# Substitutions in a minibinder against an actinomycete cysteine-rich secretory protein

The binder covers a target surface where strands and loops meet several helices, with exposed backbone, aromatic side chains and both kinds of charge. The target is a cysteine-rich secretory protein family protein from Actinomycetes, possibly a single domain, and the binder has 69 residues. All structures and binding effects here are model predictions, not experimental findings.

Target sequence: MVLLTNAARARVGCAPLRVDDRLRSVAHAHSADMAARDYFGHNTPDGRTPWDRIRAAGYDAPAAENIARGQQTPQDVTRAWLDSRGHRENMLNCKIKAIGVGAHIGPGGPWWTQDFGYR

Starting binder: EKVYFQMFNPEEGEKEHALEVGDVLIIYRNGKFEVLDREKGEYASEKEAEKYLEKYKDEVEEFKKKYIQ

Predicted structure:
């Protein structure tokens, strides 16, 4: 997914994103949590926002989050996000510097999380 | 069910919710529905979007009930 995102960014003249391990860990954890607690949303059932989750991991410059549920491959979810105007805007924002991606496979899924940061 | 949620940043507060159904993406943004024809890669006109929303009305109503407040 990171390679596909960076290919799309190159086509519009944006620099490639760097993978940040904190963003990756948060993205993976959120995908797993949505499966484990049976919800789909940016906020957890206990009310934590993506910014709360990202900052709790020690990353202080959160920029955006995309989530998806049901797409079976990284290619499918990446295409779907690029087709959707708001999700595309997150991926093609040249001011964003860092990315973390996580997926969880299981019944009712897959769940996908793409977290972005300004640093 | 294939759904997509987007948070641009919390200071702007904008959200985009998308539902993939049949040949289209049904997109809820800024209180309005839009429809993208995935085969053509083009957003449907207002009249054509209404036809898709009626065609998939059961899916759209479930989507609204479940995810749109």
């Amino acid at each position: 997914m990171v390679l596909l995102t960076n290919a799309a960014r190159a086509r519009v003249g944006c620099a490639p994103l760097r993978v940040d391990d904190r963003l990756r860990s948060v993205a993976h954890a959120h995908s797993a949590d949505m499966a484990a607690r049976d919800y789909f949303g940016h906020n957890t059932p206990d009310g934590r926002t993506p910014w709360d989750r990202i900052r709790a991991a020690g990353y202080d410059a959160p920029a955006a989050e995309n989530i998806a549920r049901g797409q079976q491959t990284p290619q499918d979810v990446t295409r779907a996000w690029l087709d959707s105007r708001g999700h595309r805007e997150n991926m093609l924002n040249c001011k964003i510097k860092a990315i973390g991606v996580g997926a969880h496979i299981g019944p009712g899924g897959p769940w996908w999380t793409q977290d972005f940061g300004y640093r | 069910e294939k759904v997509y949620f987007q948070m641009f940043n919390p200071e702007e507060g904008e959200k985009e919710h998308a539902l993939e159904v049949g040949d289209v993406l049904i997109i809820y943004r800024n209180g309005k529905f839009e429809v993208l024809d995935r085969e053509k890669g083009e957003y449907a006109s207002e009249k054509e979007a209404e036809k898709y929303l009626e065609k998939y009305k059961d899916e759209v109503e479930e989507f609204k009930k479940k995810y749109i407040q």

Each trial alters the template, the best design so far, and is compared with it. Substitutions are always in the binder.

Trial 1. M7S shortens a first-strand residue whose backbone hydrogen-bonds to target H42. The modelled interface deteriorates, and the template stays. The variant has no reliable placement on the target. Serine could make the same backbone bond, so methionine's bulk or strand preference may matter.

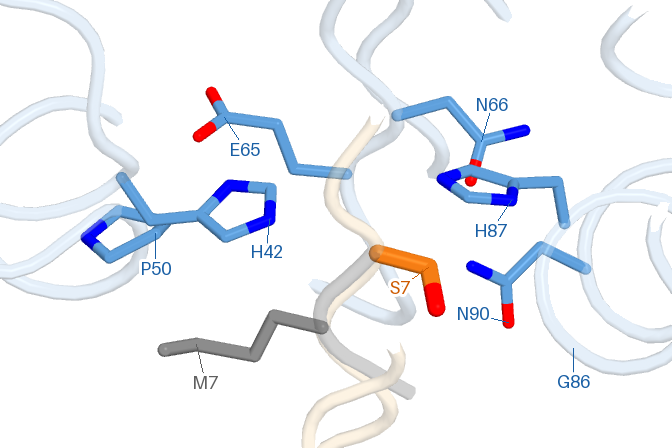
M7S near target H42, G86 and H87, with the old side chain gray, the new one orange and target residues blue. In every panel, a dashed line is a polar contact in that particular model; the text goes by what most predictions agree on, which may be fewer bonds.

Trial 2. V3Y/Q6H/R38E changes two first-strand residues and a loop residue. V3 rests against target R69, the Q6 backbone bonds to target H42 and H87, and R38 forms a salt bridge with target D83 near target R79. The calculation strongly disfavors the set, which is dropped. No dependable complex emerges. Repulsion between E38 and target D83 is plausible, but either new ring could also be responsible.

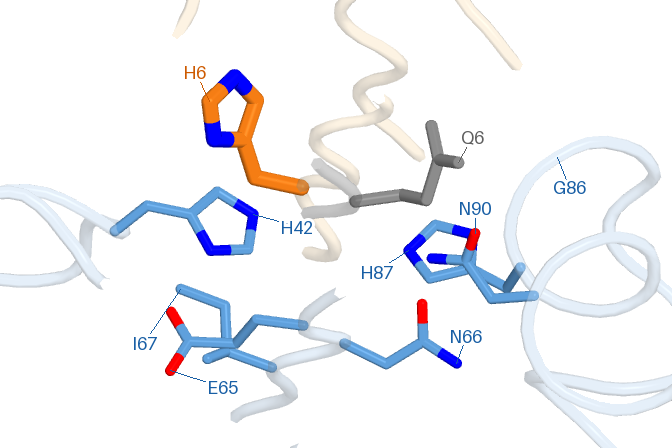
Q6H near target H42, I67 and H87, with the variant laid onto the earlier design's pose.

Trial 3. L25Q/L36F replaces leucines in the third and fourth strands, both touching target D83. The pair is predicted to be harmless but no better, so the template stays. Q25 hydrogen-bonds to the backbone of target A80, and F36 keeps the contact with target D83. Elsewhere, Q6 gains a bond to the target F40 backbone and E16 loses one to the target R85 backbone, so the changes may offset each other.

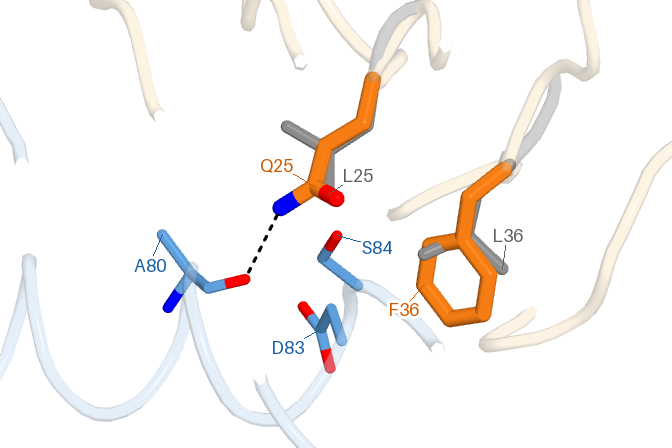
L25Q/L36F beside target A80, D83 and S84.

Trial 4. F8I/P10K alters the first strand and the following loop. F8 only grazes target W51, A64 and N90, while P10 lies against target W51. The modelled interface improves, and this becomes the template. I8 packs against target H42 and W51, and its backbone bonds to target H42, E65 and N90. K10 lies along target W51, P62 and A63 and pairs with the A63 backbone, despite the nearby positive charge of target R55. Isoleucine favors strands, and lysine has the backbone NH that proline lacks, so together they probably extend the strand pairing.

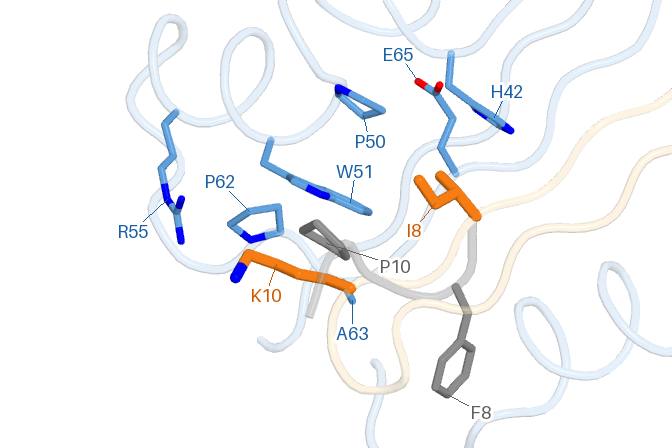
F8I/P10K among target H42, W51, R55, P62, A63 and E65.

Trial 5. M7S is tried on the new template, where M7 packs against target G86 and H87 and its backbone bonds to target H42 and H87. The variant is less likely to bind, by the model, and is discarded. S7 keeps both bonds and touches target H87, but loses target G86. The long nonpolar side chain seems to supply packing that serine cannot.

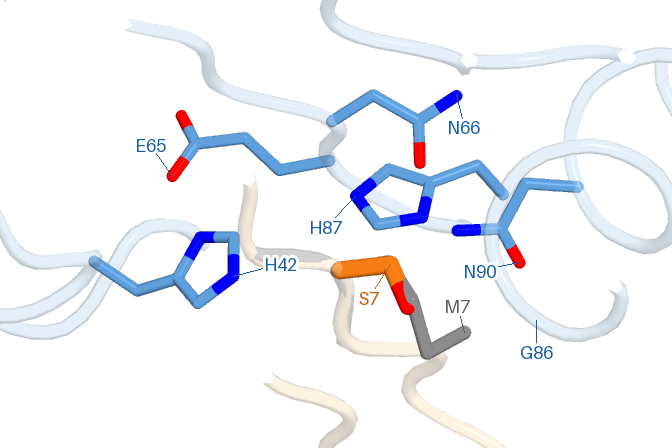
M7S beside target H42, G86 and H87.

Trial 6. Q6V removes a first-strand side chain that hydrogen-bonds to the target F40 backbone and packs against target F40, H42 and I67. The Q6 backbone also bonds to target I67 and H87. The calculation disfavors valine, so glutamine stays. V6 retains only the packing with target F40, and K10 stops packing against target A63. Glutamine's reach and amide probably help seat the whole strand.

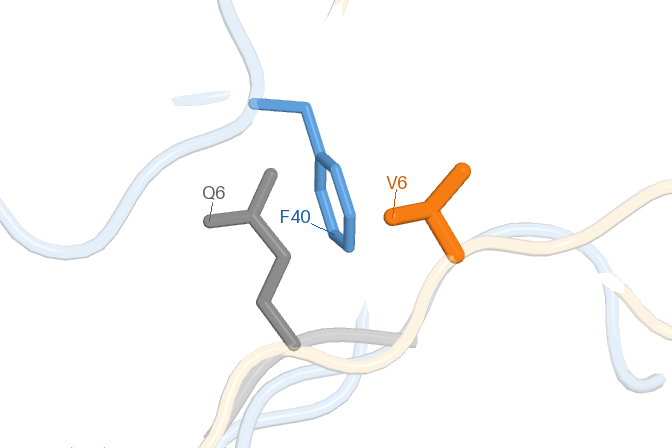
Q6V beside target F40, with the old binder laid onto the new pose.

Trial 7. Y4E/E11F/E16K affects three contacts. First-strand Y4 packs against target F40 and pairs with the target R69 backbone, and loop residue E11 hydrogen-bonds to target Y118. Second-strand E16 bonds to target S84, H87 and the G86 backbone. The set is predicted to be very harmful and is dropped. Its placement is uncertain. Losing an aromatic contact or the hydrogen-bond acceptors at position 16 could each explain this.

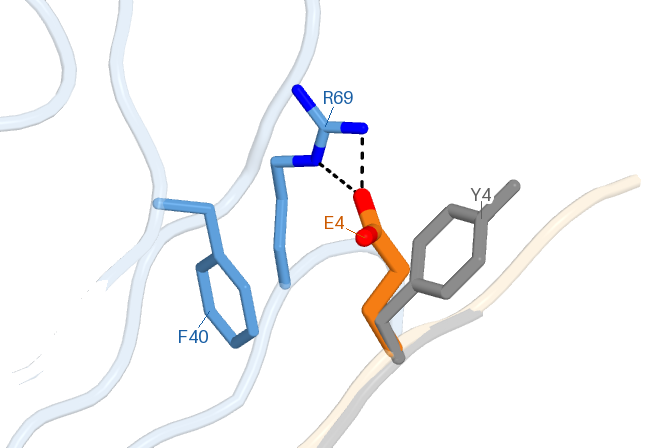
Y4E beside target F40 and R69.

Trial 8. I8V/K10R/E16L changes the two residues lying against target W51, along with the glutamate bonded to target S84, G86 and H87. The modelled interface deteriorates sharply, and the template stands. The model cannot settle on a bound arrangement. Leucine cannot make glutamate's side-chain bonds, but the smaller V8 or the placement of R10 near target R55 may contribute.

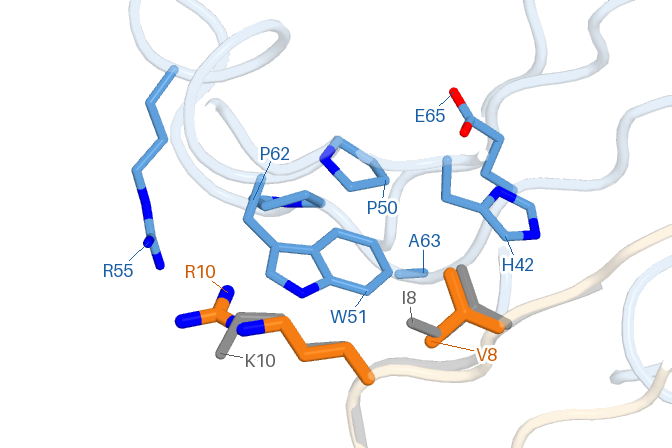
I8V/K10R among target H42, W51, R55, P62 and A63.

Trial 9. V3Q/N9D alters both ends of the first strand. V3 now contacts target G70 and Q71, while N9 brushes target W51, A63, A64 and N90. By the model, the variant is less likely to bind, so it is not kept. Q3 keeps valine's partners, and D9 remains peripheral, also brushing target Y118. The contacts do not explain the decline.

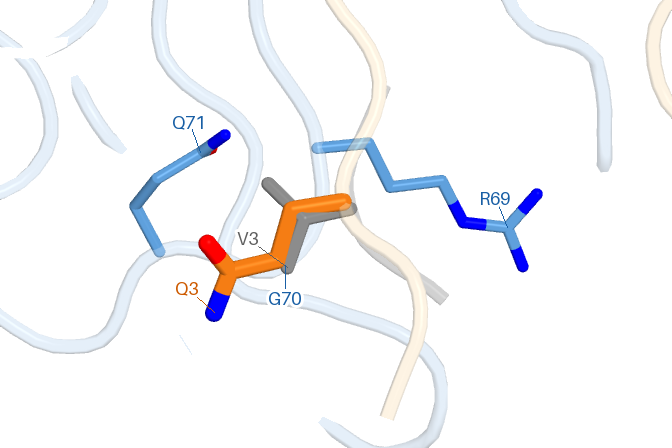
V3Q beside target R69, G70 and Q71.

Trial 10. E11W/E20R/E34S removes three acids. E11 bonds to target Y118, second-strand E20 lightly touches target Q71, and fourth-strand E34 forms a salt bridge with target R85. This combination is strongly disfavored by the calculation and set aside. No trustworthy pose results. Losing negative charge near the target's arginines may hurt, as may tryptophan's bulk.

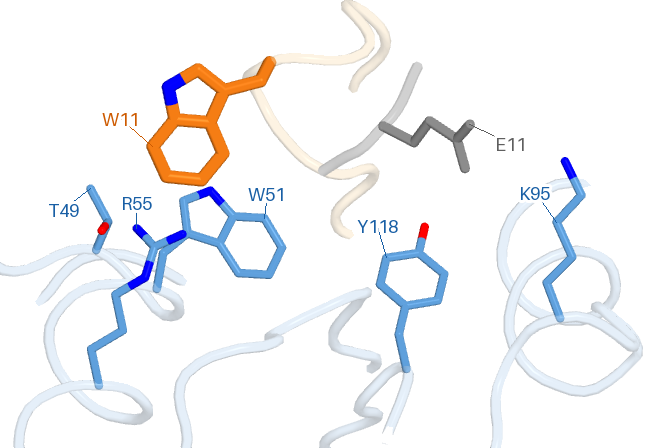
E11W near target W51, R55, K95 and Y118, with the variant laid onto the earlier design's pose.

Trial 11. E11D shortens the loop acid bonded to target Y118. The modelled interface is about as good as before, and the template is unchanged. D11 keeps the bond and packs against that tyrosine, while Y43 loses a bond to the target R85 backbone. Either acid appears to suit this position.

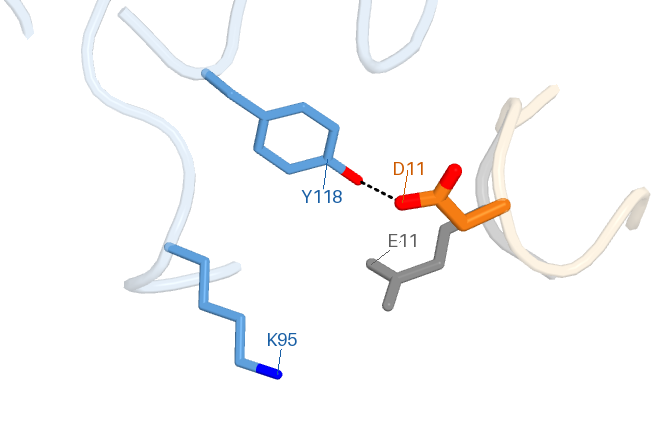
E11D near target K95 and Y118.

Trial 12. L25Q is tested alone, replacing a leucine that now touches target S84. It is predicted to be helpful and enters the template. Q25 hydrogen-bonds to the target A80 backbone, and E11 gains a salt bridge with target K95. An amide plausibly suits this polar helix surface, although the same bond brought no net gain alongside L36F in trial 3.

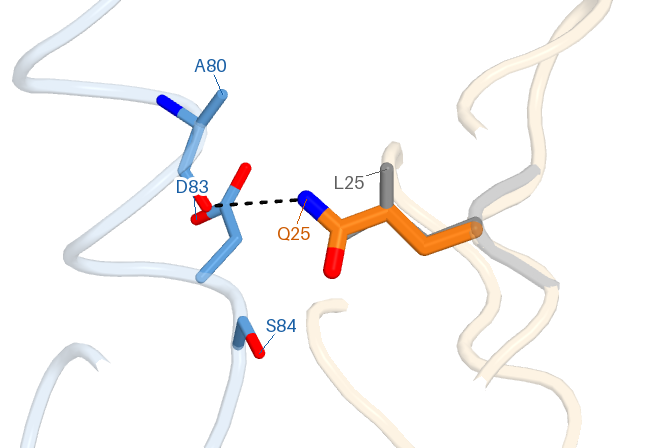
L25Q beside target A80, D83 and S84.

Trial 13. E16Q/R29K/E34D makes three conservative changes. E16 bonds to target S84, G86 and H87. Third-strand R29 forms a salt bridge with target E89 near target R85, and E34 pairs with that arginine. The calculation is essentially indifferent, so the template stays. Q16 preserves the hydrogen bonds, while K29 and D34 make no lasting target contact. This suggests that both salt bridges are dispensable and that position 16 needs no charge.

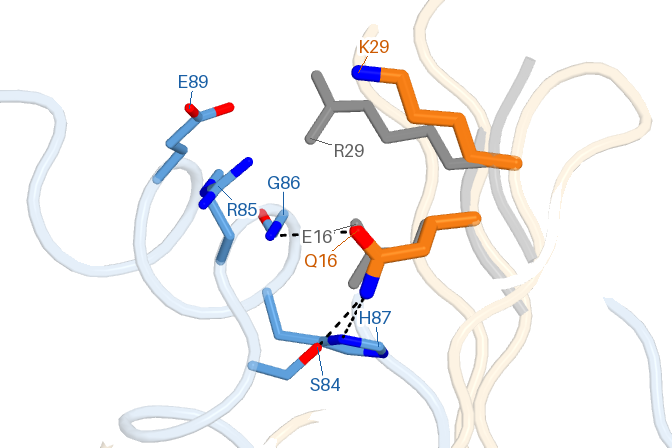
E16Q/R29K near target S84, R85, G86, H87 and E89.

Trial 14. V3T puts a hydroxyl in place of a methyl on the residue touching target G70 and Q71. The variant is more likely to bind, by the model, and becomes the template. T3 has the same packing partners, so these do not explain the gain. Threonine may help by keeping valine's branched shape while better suiting a polar edge.

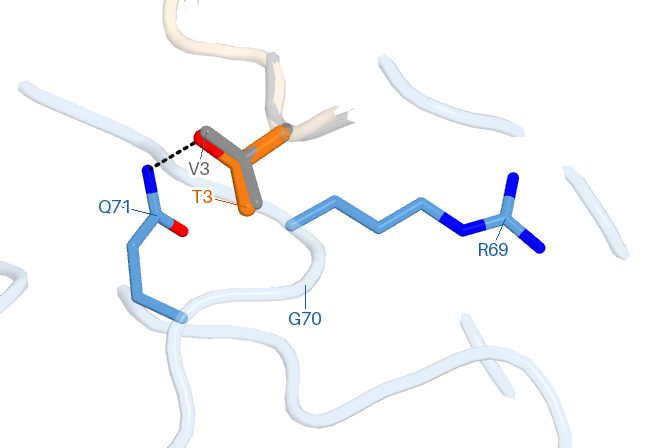
V3T beside target R69, G70 and Q71.

Trial 15. F5Y/E14D alters the first and second strands. F5 sits among target A68, A80, W81, S84 and H87, and E14 lies near the like-charged target E89. The modelled interface deteriorates greatly, and neither substitution is kept. Y5 gains a hydrogen bond to target Q71 but loses target S84, and E16 loses its bond to target H87. D14 remains near target E89. The added hydroxyl may fit this largely nonpolar pocket poorly, though its effect is not isolated.

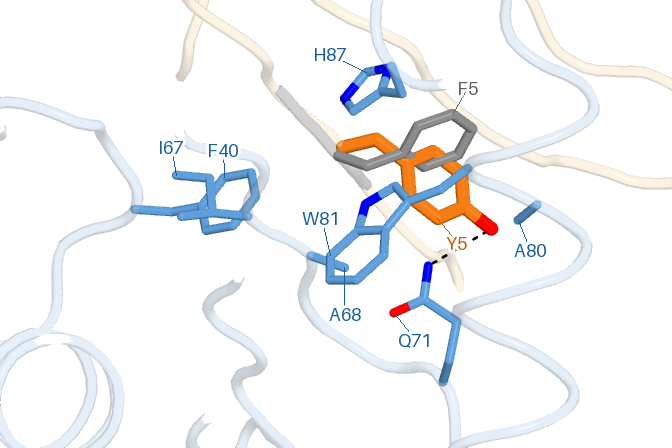
F5Y among target A68, Q71, A80, W81 and H87.

Trial 16. F5L/L36F/K65R changes the same pocket residue, the leucine against target D83, and a helix lysine with no persistent target contact. The calculation favors the set, and it becomes the template. L5 packs against target A68, A80, W81 and H87, F36 touches target D83, and R65 stays off the interface. E20 exchanges a salt bridge with target R79 for packing against target A80, Q25 touches target S84, and the R38 backbone bonds to target R79. Leucine may let this region settle closer, but no single substitution can be credited.

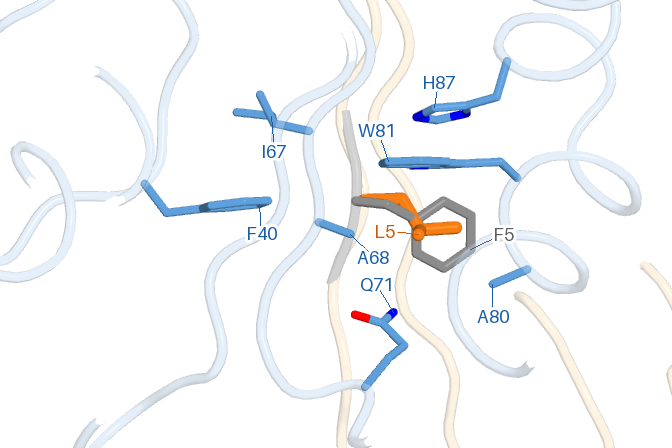
F5L among target A68, A80, W81 and H87.

Trial 17. E14Q/E16Q/Q25L neutralizes the acid near target E89 and the one bonded to target S84, G86 and H87. It also removes the amide bonded to the target A80 backbone. Predicted binding hardly changes, and the template stays. Q14 has no stable contact, Q16 keeps its bonds, and L25 packs against target D83 and S84. Elsewhere, T3 loses a hydrogen bond to target Q71 and R38 regains its salt bridge with target D83. Relieved repulsion at position 14 may offset the loss of Q25.

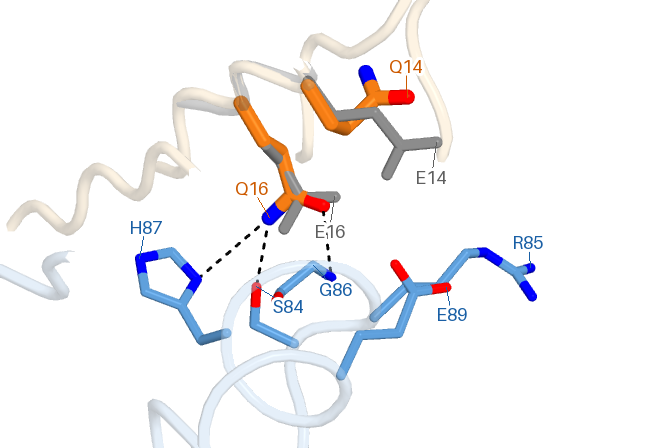
E14Q/E16Q near target S84, G86, H87 and E89.

The best design is that of trial 16, carrying V3T/F5L/F8I/P10K/L25Q/L36F/K65R. Its interface is modelled with confidence, and it is predicted to be far more likely to bind than the starting design.

Final binder: EKTYLQMINKEEGEKEHALEVGDVQIIYRNGKFEVFDREKGEYASEKEAEKYLEKYKDEVEEFKRKYIQ

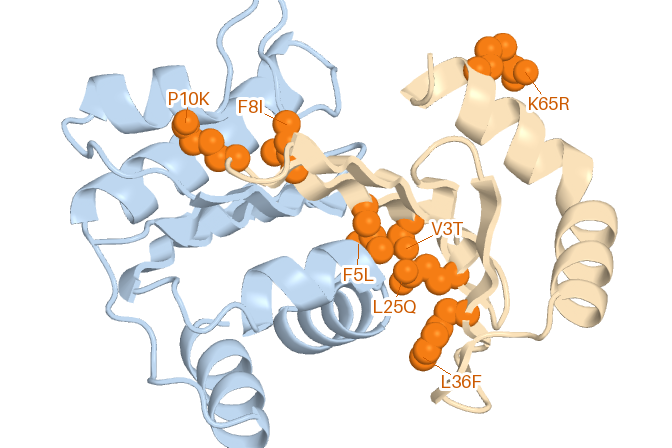
The final complex, with the target pale blue, the binder pale orange and side chains that differ from the start as orange spheres.

The predictions favor an interface carried by the binder's first strand and following loop, with positions 4, 6, 8 and 10 pairing with the backbone of target R69, I67, E65 and A63. Along it they favor threonine at 3, nonpolar leucine in the pocket at 5, glutamine at 6 and methionine at 7. Isoleucine at 8 and lysine at 10, introduced together, cover target W51, while the retained Y4 covers target F40. Beyond the strand, either acid serves at 11, glutamate or glutamine supplies the hydrogen bonds at 16, and glutamine at 25 can help by reaching the target A80 backbone. The salt bridges at 29 and 34 appear optional.

The predictions argue against valine at 6 and serine at 7. With less certainty, since other substitutions came with them, they also argue against tyrosine at 5, aromatics at 11, lysine or leucine at 16, and an acid at 38 facing target D83.